Client: The target is leucine--tRNA ligase, and the binder is an antibody Fv, its chains marked H: and L: and each numbered sequentially.

Target: QASERVILHCAEYEDAVATLSIMLAPMAPHIASEIWKGLSHIPNKLCTHHRWDLDVLQQPWPTVDPEYLQQPDIVDMTVLINNKFCGKVGVPQQVARDAEVIRELVLQSKLGSEYLQGRTITKFFLSPRTALVNFLVQE

Starting binder: VH: EVQLVQSGAEVKKPGESLRISCKGSGYSFTDYIITWVRQMPGKGLEWMGRIIPKIGVTNYSPSFQGHVTISADKSISTAYLQWSSLKASDTAMYYCARDREQFGPGFGYWGQGTLVTVSS VL: DIQMTQSPSSLSASVGDRVTITCRASQSIGDELNWYQQKPGKAPKLLIYAASNLQSGVPSRFSGSGSGTDFTLTISSLQPEDFATYYCQQEYYVGRFTFGQGTKVEIK

Modelled complex:
């Protein structure tokens, strides 16, 4: 929907780059200062909580948005291997429909380490509506 | 023809246990999810939870987690909803429903409902 | 949770009228919305699945539209047998499906 140009000029993108520069400054102050200087010269600032008239090292350390401190809803995803129930893996609701993220979360879980490590996965199916994933494996 | 037939109406007192049933016929029972839906008198529909009968896995709405138990007996194509200790607020109509198609959207088939009345 | 808000909560209309019921989701649910009809003393009946697909056996005067947060059920020419309460229901939020509060349609 939004163009690439709109995404690059949105307040969230501007804030993310600014915040990264602040966090980078203790480790790479010259690079962080250059990024900040570039950002501070862009007219019509969308984020007003940064002190754009000051250098990056003079910025307060970023704080966590209180929304991110809320506990995520956890969904117990049912894991099948070759159509047989193997166990459940808890995942955040926010990623419960993302097949690539779910695949990696299951592979890195204790269940994945015990039952999927070293096996060739030929297909992976995610059914978000049924909270179910199915790994088809060789052997 | 696909049918879901529920057990009959119940009149109970607070604190009593209860199990109501939903028998599926006309289809392969274990291939479809069974969902339970509550409707309090004069109120709308509430999703309570569901069971995947083939593997026995359940999911519950947070409002019902710990208060009810959903189970199934594959050998007789029957799903169950049960309470260990009824409350007056459990007075409601309870429906079972089957998905329209395997892994597809919509509750396409519904039982006739079981009225549960819990009063002192 | 995703809250589903229906409008209006009730309405009265004459046979032949075009009736429109709306359903708004508290966050985007794509097209994962269903519509049900429930007559007094009866189980709900699926009308529309996945926003716009008409369930087998449902009269063509019923249609669904919308995506994202705003959805509409339309009855193009209201009939006497359409006296009922209509519910929307989302299936997007994994493990927590929710229904709207219902819209009661009365026939004059």
């Amino acid at each position: 929907q939004a163009s690439e140009r709109v995404i690059l000029h949105c307040a969230e993108y501007e804030d993310a780059v600014a915040t990264l520069s602040i966090m980078l400054a203790p480790m790479a102050p010259h690079i962080a200062s250059e990024i900040w200087k570039g950002l501070s010269h862009i007219p019509n600032k969308l984020c007003t909580h940064h002190r754009w008239d000051l250098d990056v090292l003079q910025q307060p350390w970023p704080t966590v948005d209180p929304e991110y401190l809320q506990q995520p809803d956890i969904v117990d995803m049912t894991v099948l291997i070759n159509n047989k129930f193997c166990g459940k893996v808890g995942v955040p609701q926010q990623v419960a429909r993302d097949a690539e993220v779910i695949r990696e979360l299951v592979l890195q879980s204790k269940l994945g380490s015990e039952y999927l490590q070293g096996r060739t996965i030929t297909k992976f199916f995610l059914s978000p509506r049924t909270a179910l994933v199915n790994f088809l494996v060789q052997e | 023809e696909v049918q879901l037939v529920q057990s009959g109406a119940e009149v109970k007192k607070p604190g009593e246990s209860l199990r109501i049933s939903c028998k599926g016929s006309g289809y392969s029972f274990t291939d479809y999810i069974i969902t339970w839906v509550r409707q309090m008198p004069g109120k709308g529909l509430e999703w309570m939870g569901r069971i995947i009968p083939k593997i026995g896995v359940t999911n519950y709405s947070p409002s019902f987690q710990g208060h009810v138990t959903i189970s199934a007996d594959k050998s007789i194509s029957t799903a169950y909803l049960q309470w260990s200790s009824l409350k007056a607020s459990d007075t409601a109509m309870y429906y079972c429903a089957r998905d329209r198609e395997q892994f597809g959207p919509g509750f396409g088939y519904w039982g006739q409902g079981t009225l549960v009345t819990v009063s002192s | 949770d995703i809250q589903m808000t229906q409008s209006p909560s009730s309405l009265s209309a004459s046979v032949g009228d075009r009736v429109t019921i709306t359903c708004r989701a508290s966050q985007s649910i794509g097209d994962e919305l269903n519509w049900y009809q429930q007559k007094p003393g009866k189980a709900p009946k699926l009308l529309i699945y996945a926003a716009s697909n008409l369930q087998s056996g449902v009269p063509s005067r019923f249609s669904g539209s919308g995506s994202g947060t705003d959805f509409t059920l339309t009855i193009s020419s209201l009939q006497p047998e359409d006296f009922a309460t209509y519910y929307c229901q989302q299936e997007y939020y994994v493990g927590r499906f929710t229904f709207g509060q219902g819209t009661k349609v009365e026939i004059k």

Consultant: All structures and binding effects here are computed predictions, not experimental findings.

Client: Does H:Arg50Leu make the binder bind the target better?

Consultant: Yes, predicted binding goes up, and this becomes the template. In CDR-H2, the arginine lay against target Thr130 and hydrogen-bonded to its backbone, whereas leucine only grazes target Arg129. Other contacts shift, and L:Gly95 gains a backbone hydrogen bond with target Pro128. Removing a positive charge near Arg129 may be what helps.

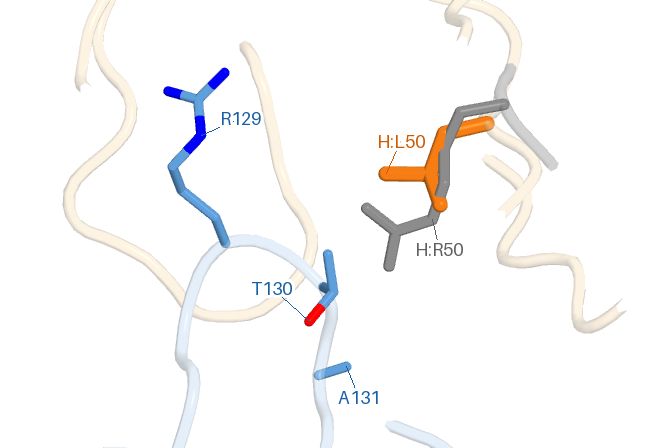
H:Arg50Leu near target Arg129, Thr130 and Ala131, with the old side chain gray, the new one orange and target residues blue. The close-ups each come from a single predicted structure, whose polar contacts are dashed; the discussion ignores those that don't recur across predictions.

Client: Assuming the L:Gly95Asp variant were built, would it beat the template?

Consultant: Probably not; it is predicted to fall far short. This CDR-L3 glycine made the backbone bond to target Pro128. With aspartate, no reliable binding arrangement emerges, so I can only suspect that a charge is unwelcome here.

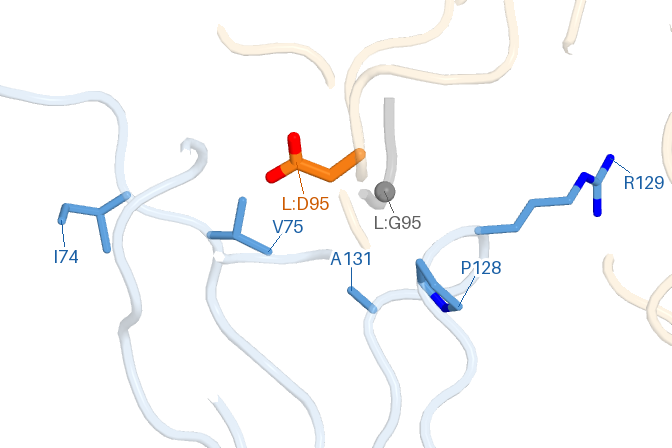
L:Gly95Asp with target Ile74, Val75, Pro128, Arg129 and Ala131.

Client: With H:Phe107Leu, is binding tightened or loosened?

Consultant: Loosened greatly, by the look of the prediction. The CDR-H3 phenylalanine only brushed target Arg129, and leucine makes no lasting contact. L:Gly95 also loses its bond to target Pro128. The ring may support the surrounding loops, since its own contact hardly explains the drop.

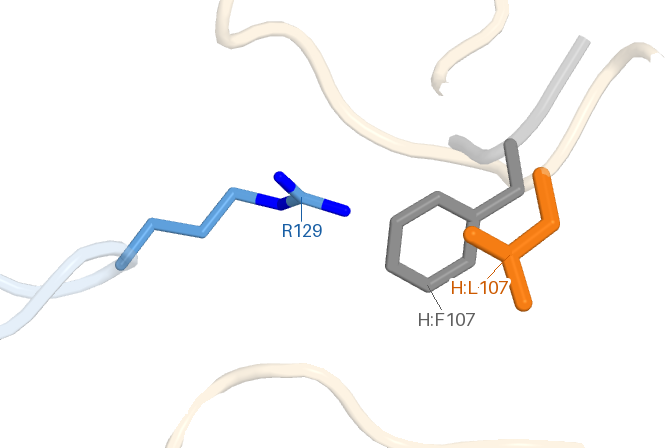
H:Phe107Leu beside target Arg129.

Client: Does L:Gly95Leu improve binding?

Consultant: Yes, predicted binding rises, so the template takes this mutation. The backbone bond to target Pro128 gives way to side-chain packing against target Val75 and Ala131. That nonpolar patch plausibly rewards leucine, which glycine cannot match and aspartate would suit poorly.

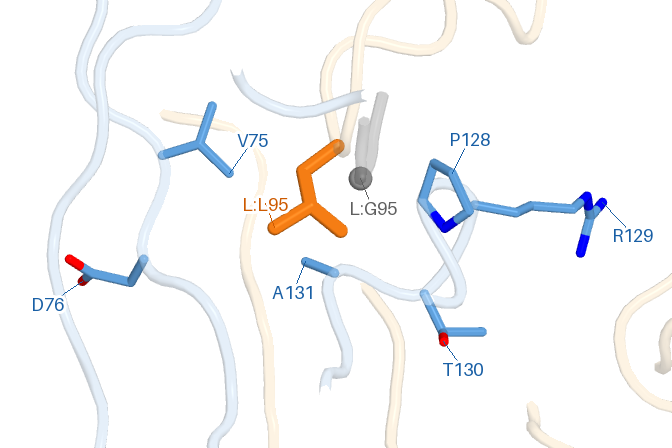
L:Gly95Leu with target Val75, Asp76, Pro128, Arg129, Thr130 and Ala131.

Client: Would an L:Val94His variant outdo the template?

Consultant: Probably not; it is expected to be much weaker. Valine nestled among target Val75, Ala96, Pro128 and Ala131, with a backbone hydrogen bond to target Gln93. Histidine loses that bond and the Ala131 contact, and L:Arg96 loses its bond to the target Ile74 backbone. The ring seems too bulky for this spot.

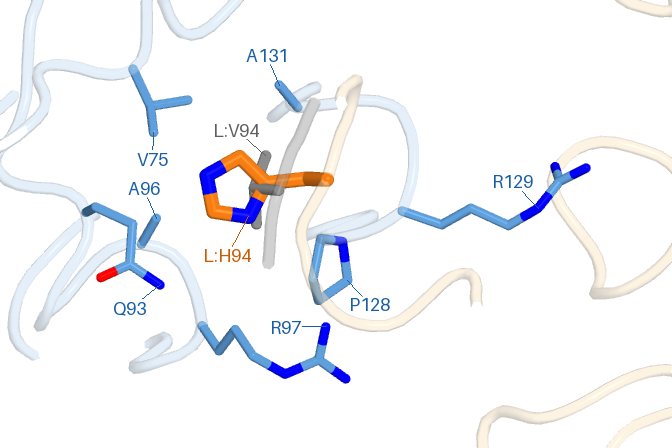
L:Val94His among target Val75, Gln93, Ala96, Arg97, Pro128, Arg129 and Ala131.

Client: Does L:Glu32Asp tighten or loosen binding?

Consultant: It loosens it in the prediction, so glutamate stays. Either acid at this CDR-L1 position forms a salt bridge with target Arg97. The contacts don't explain the loss, though the shorter aspartate may reach less comfortably.

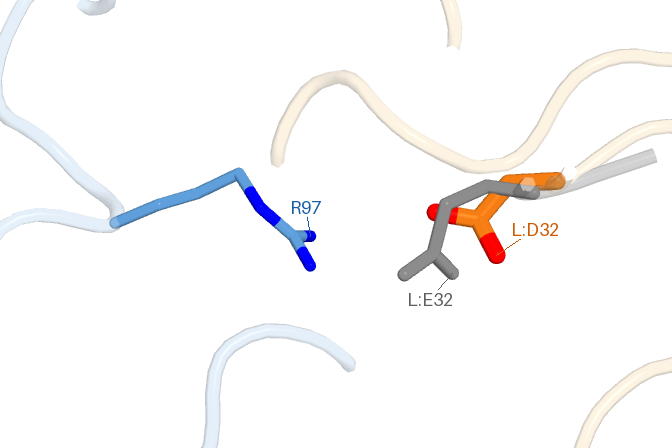
L:Glu32Asp facing target Arg97.

Client: Is binding any better with L:Tyr93Trp?

Consultant: No, predicted binding stays about the same, and the template is unchanged. Both rings rest against target Gln93, so extra aromatic surface apparently adds nothing.

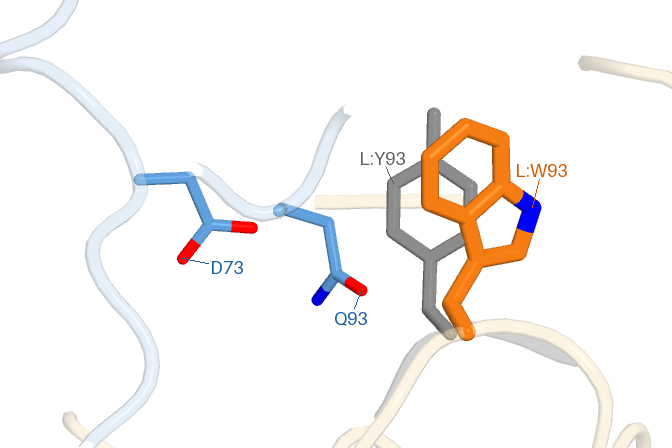
L:Tyr93Trp near target Asp73 and Gln93.

Client: If L:Arg96Ser were made, would it beat the template?

Consultant: Probably not; the prediction puts it well behind. This CDR-L3 arginine formed a salt bridge with target Asp73 and a hydrogen bond to the target Ile74 backbone. Short, neutral serine keeps neither, and L:Leu95 slips off target Val75.

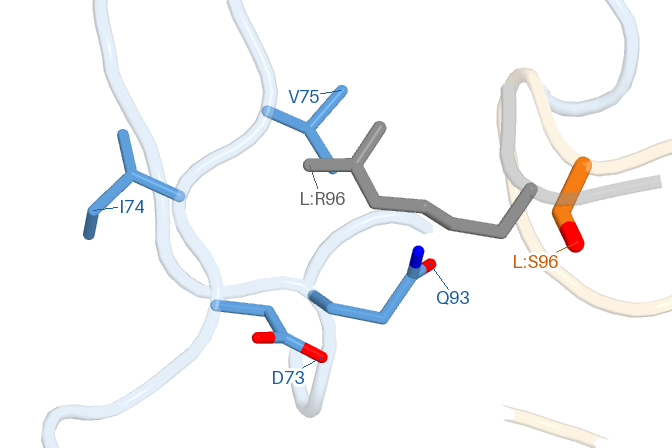
L:Arg96Ser with target Asp73, Ile74, Val75 and Gln93.

Client: With L:Glu91Gln, is binding tighter or looser?

Consultant: Much looser, as modelled, so it is dropped. Glutamine still lies against target Arg129 but cannot keep glutamate's salt bridge, and the bridge from H:Asp99 goes too. L:Glu32 picks up a bridge to Arg129, apparently without compensating. With the shape nearly unchanged, charge looks like the key.

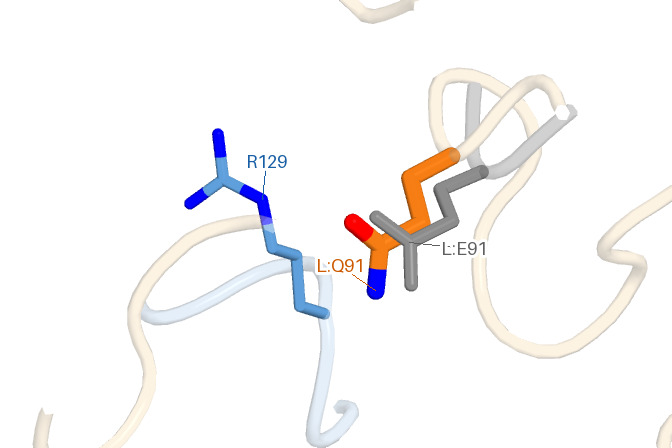
L:Glu91Gln beside target Arg129.

Client: Does L:Tyr93Ser strengthen binding?

Consultant: Yes, predicted binding improves, and this is the new template. Where tyrosine leaned on target Gln93, serine hydrogen-bonds to it, and L:Val94 regains contact with target Arg97. A small hydroxyl side chain seems to suit the glutamine's amide better than either ring.

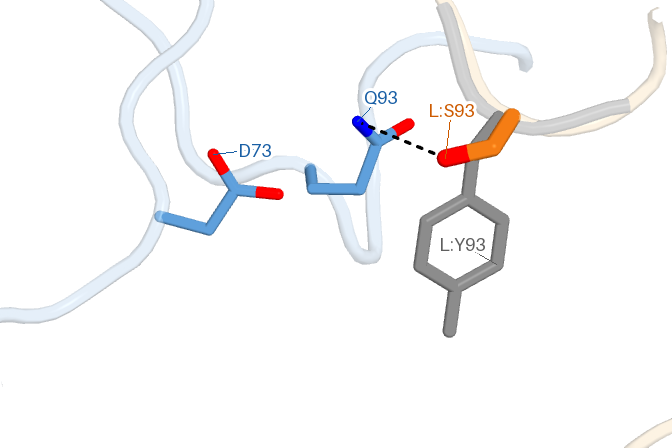
L:Tyr93Ser near target Asp73 and Gln93.

Client: Supposing L:Val94Ala were built, would it surpass the template?

Consultant: Most likely, yes, according to the prediction, and it is carried forward. Alanine gives up valine's packing but keeps the backbone bond to target Gln93. Next door, L:Leu95 gains contact with target Thr130 and a backbone hydrogen bond with target Arg129. Less bulk may let the loop settle better, which fits histidine's poor showing.

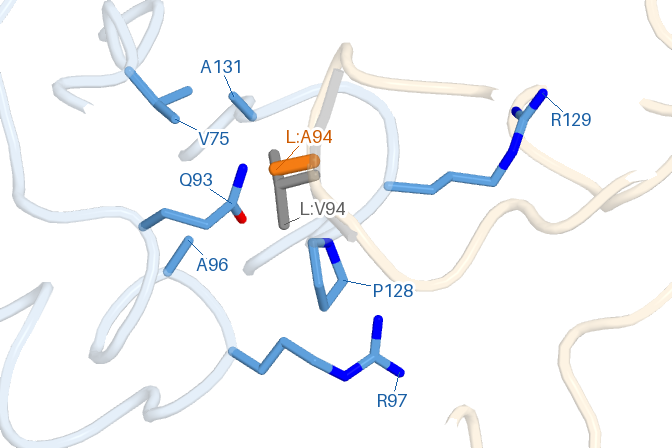
L:Val94Ala among target Val75, Gln93, Ala96, Arg97, Pro128, Arg129 and Ala131.

Client: Is binding tightened or loosened by L:Arg96Tyr?

Consultant: Loosened sharply, the prediction suggests, so arginine remains. Tyrosine merely skims target Gln93, forfeiting the links to target Asp73 and Ile74, while L:Ser93 loses its hydrogen bond. Since small and large neutral replacements both fare badly, arginine's charge and hydrogen bonding probably matter more than size.

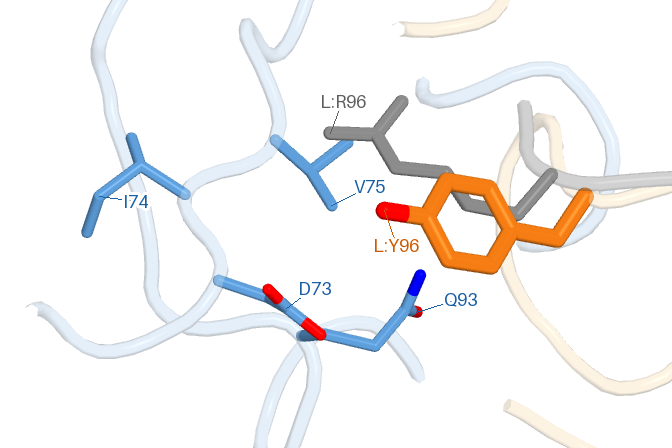
L:Arg96Tyr with target Asp73, Ile74, Val75 and Gln93.

Client: Does L:Ser93Leu give better binding?

Consultant: No, it is predicted to bind worse, and serine stays. Leucine touches target Gln93 but cannot replace serine's hydrogen bond, and L:Leu95 loses contact with target Val75. As with the rings, packing alone seems the poorer option.

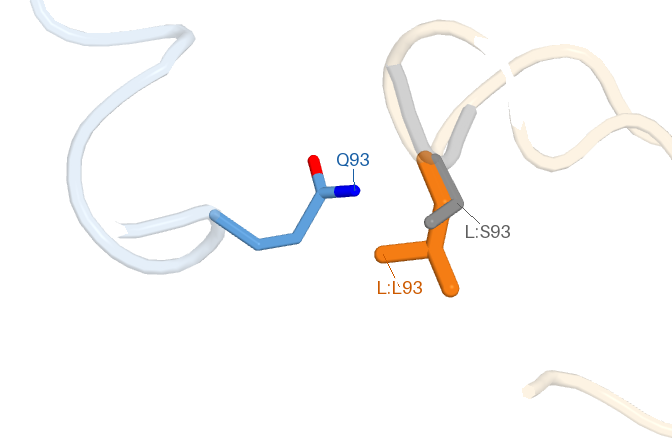
L:Ser93Leu beside target Gln93.

Client: Would an H:Asp99Asn variant beat the template?

Consultant: Probably not; it is expected to trail by a wide margin. The CDR-H3 aspartate formed a salt bridge with target Arg129, while asparagine holds no stable contact. Arg129 also loses its bridge to L:Glu91 and its bond to the H:Gly104 backbone, though it gains a bridge to L:Glu32. This mirrors the L:Glu91Gln round, suggesting the acids position Arg129 together.

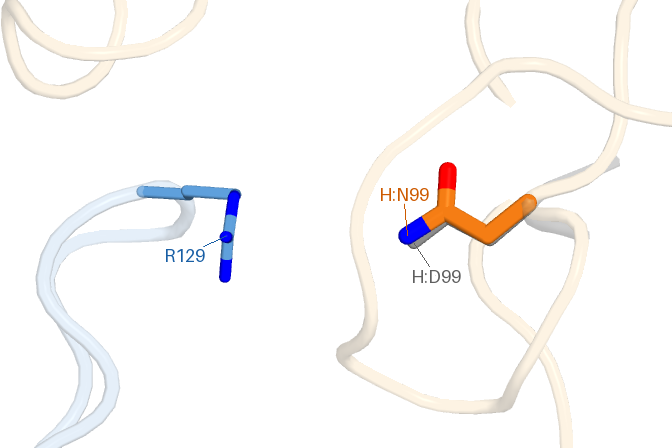
H:Asp99Asn beside target Arg129.

Client: Which design comes out best overall?

Consultant: The one carrying H:Arg50Leu/L:Tyr93Ser/L:Val94Ala/L:Gly95Leu. It is predicted to bind far better than the start, with a confidently modelled interface.

Its sequence: VH: EVQLVQSGAEVKKPGESLRISCKGSGYSFTDYIITWVRQMPGKGLEWMGLIIPKIGVTNYSPSFQGHVTISADKSISTAYLQWSSLKASDTAMYYCARDREQFGPGFGYWGQGTLVTVSS VL: DIQMTQSPSSLSASVGDRVTITCRASQSIGDELNWYQQKPGKAPKLLIYAASNLQSGVPSRFSGSGSGTDFTLTISSLQPEDFATYYCQQEYSALRFTFGQGTKVEIK

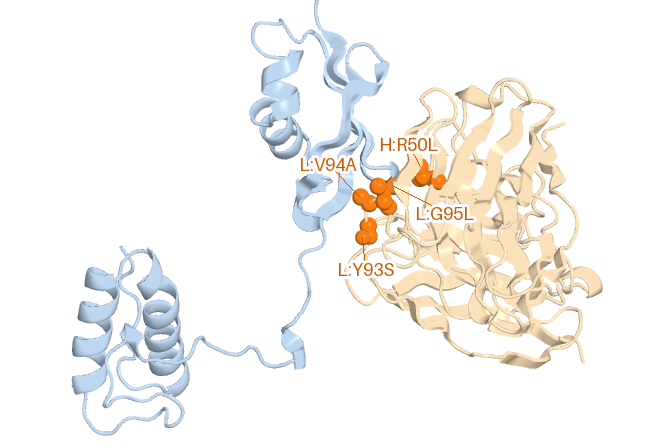
The whole final complex, with the target pale blue, the binder pale orange and side chains that differ from the start as orange spheres.

Client: So what does this target want from a binder?

Consultant: The predictions favor matched charges: H:Asp99 and L:Glu91 around target Arg129, L:Arg96 against target Asp73, and glutamate rather than aspartate at L:32 for target Arg97. In CDR-L3 they favor a small hydrogen-bonding serine at L:93 for target Gln93, a compact alanine at L:94, and a nonpolar leucine at L:95 against target Val75, Thr130 and Ala131. Leucine is preferred to arginine at H:50, and phenylalanine to leucine at H:107. H:Ile55 and H:Val57 also cover target Phe85, though neither was varied. The predictions argue against neutralizing the salt bridges, crowding L:94, placing an acid at L:95, or trading the L:93 hydrogen bond for hydrophobic bulk.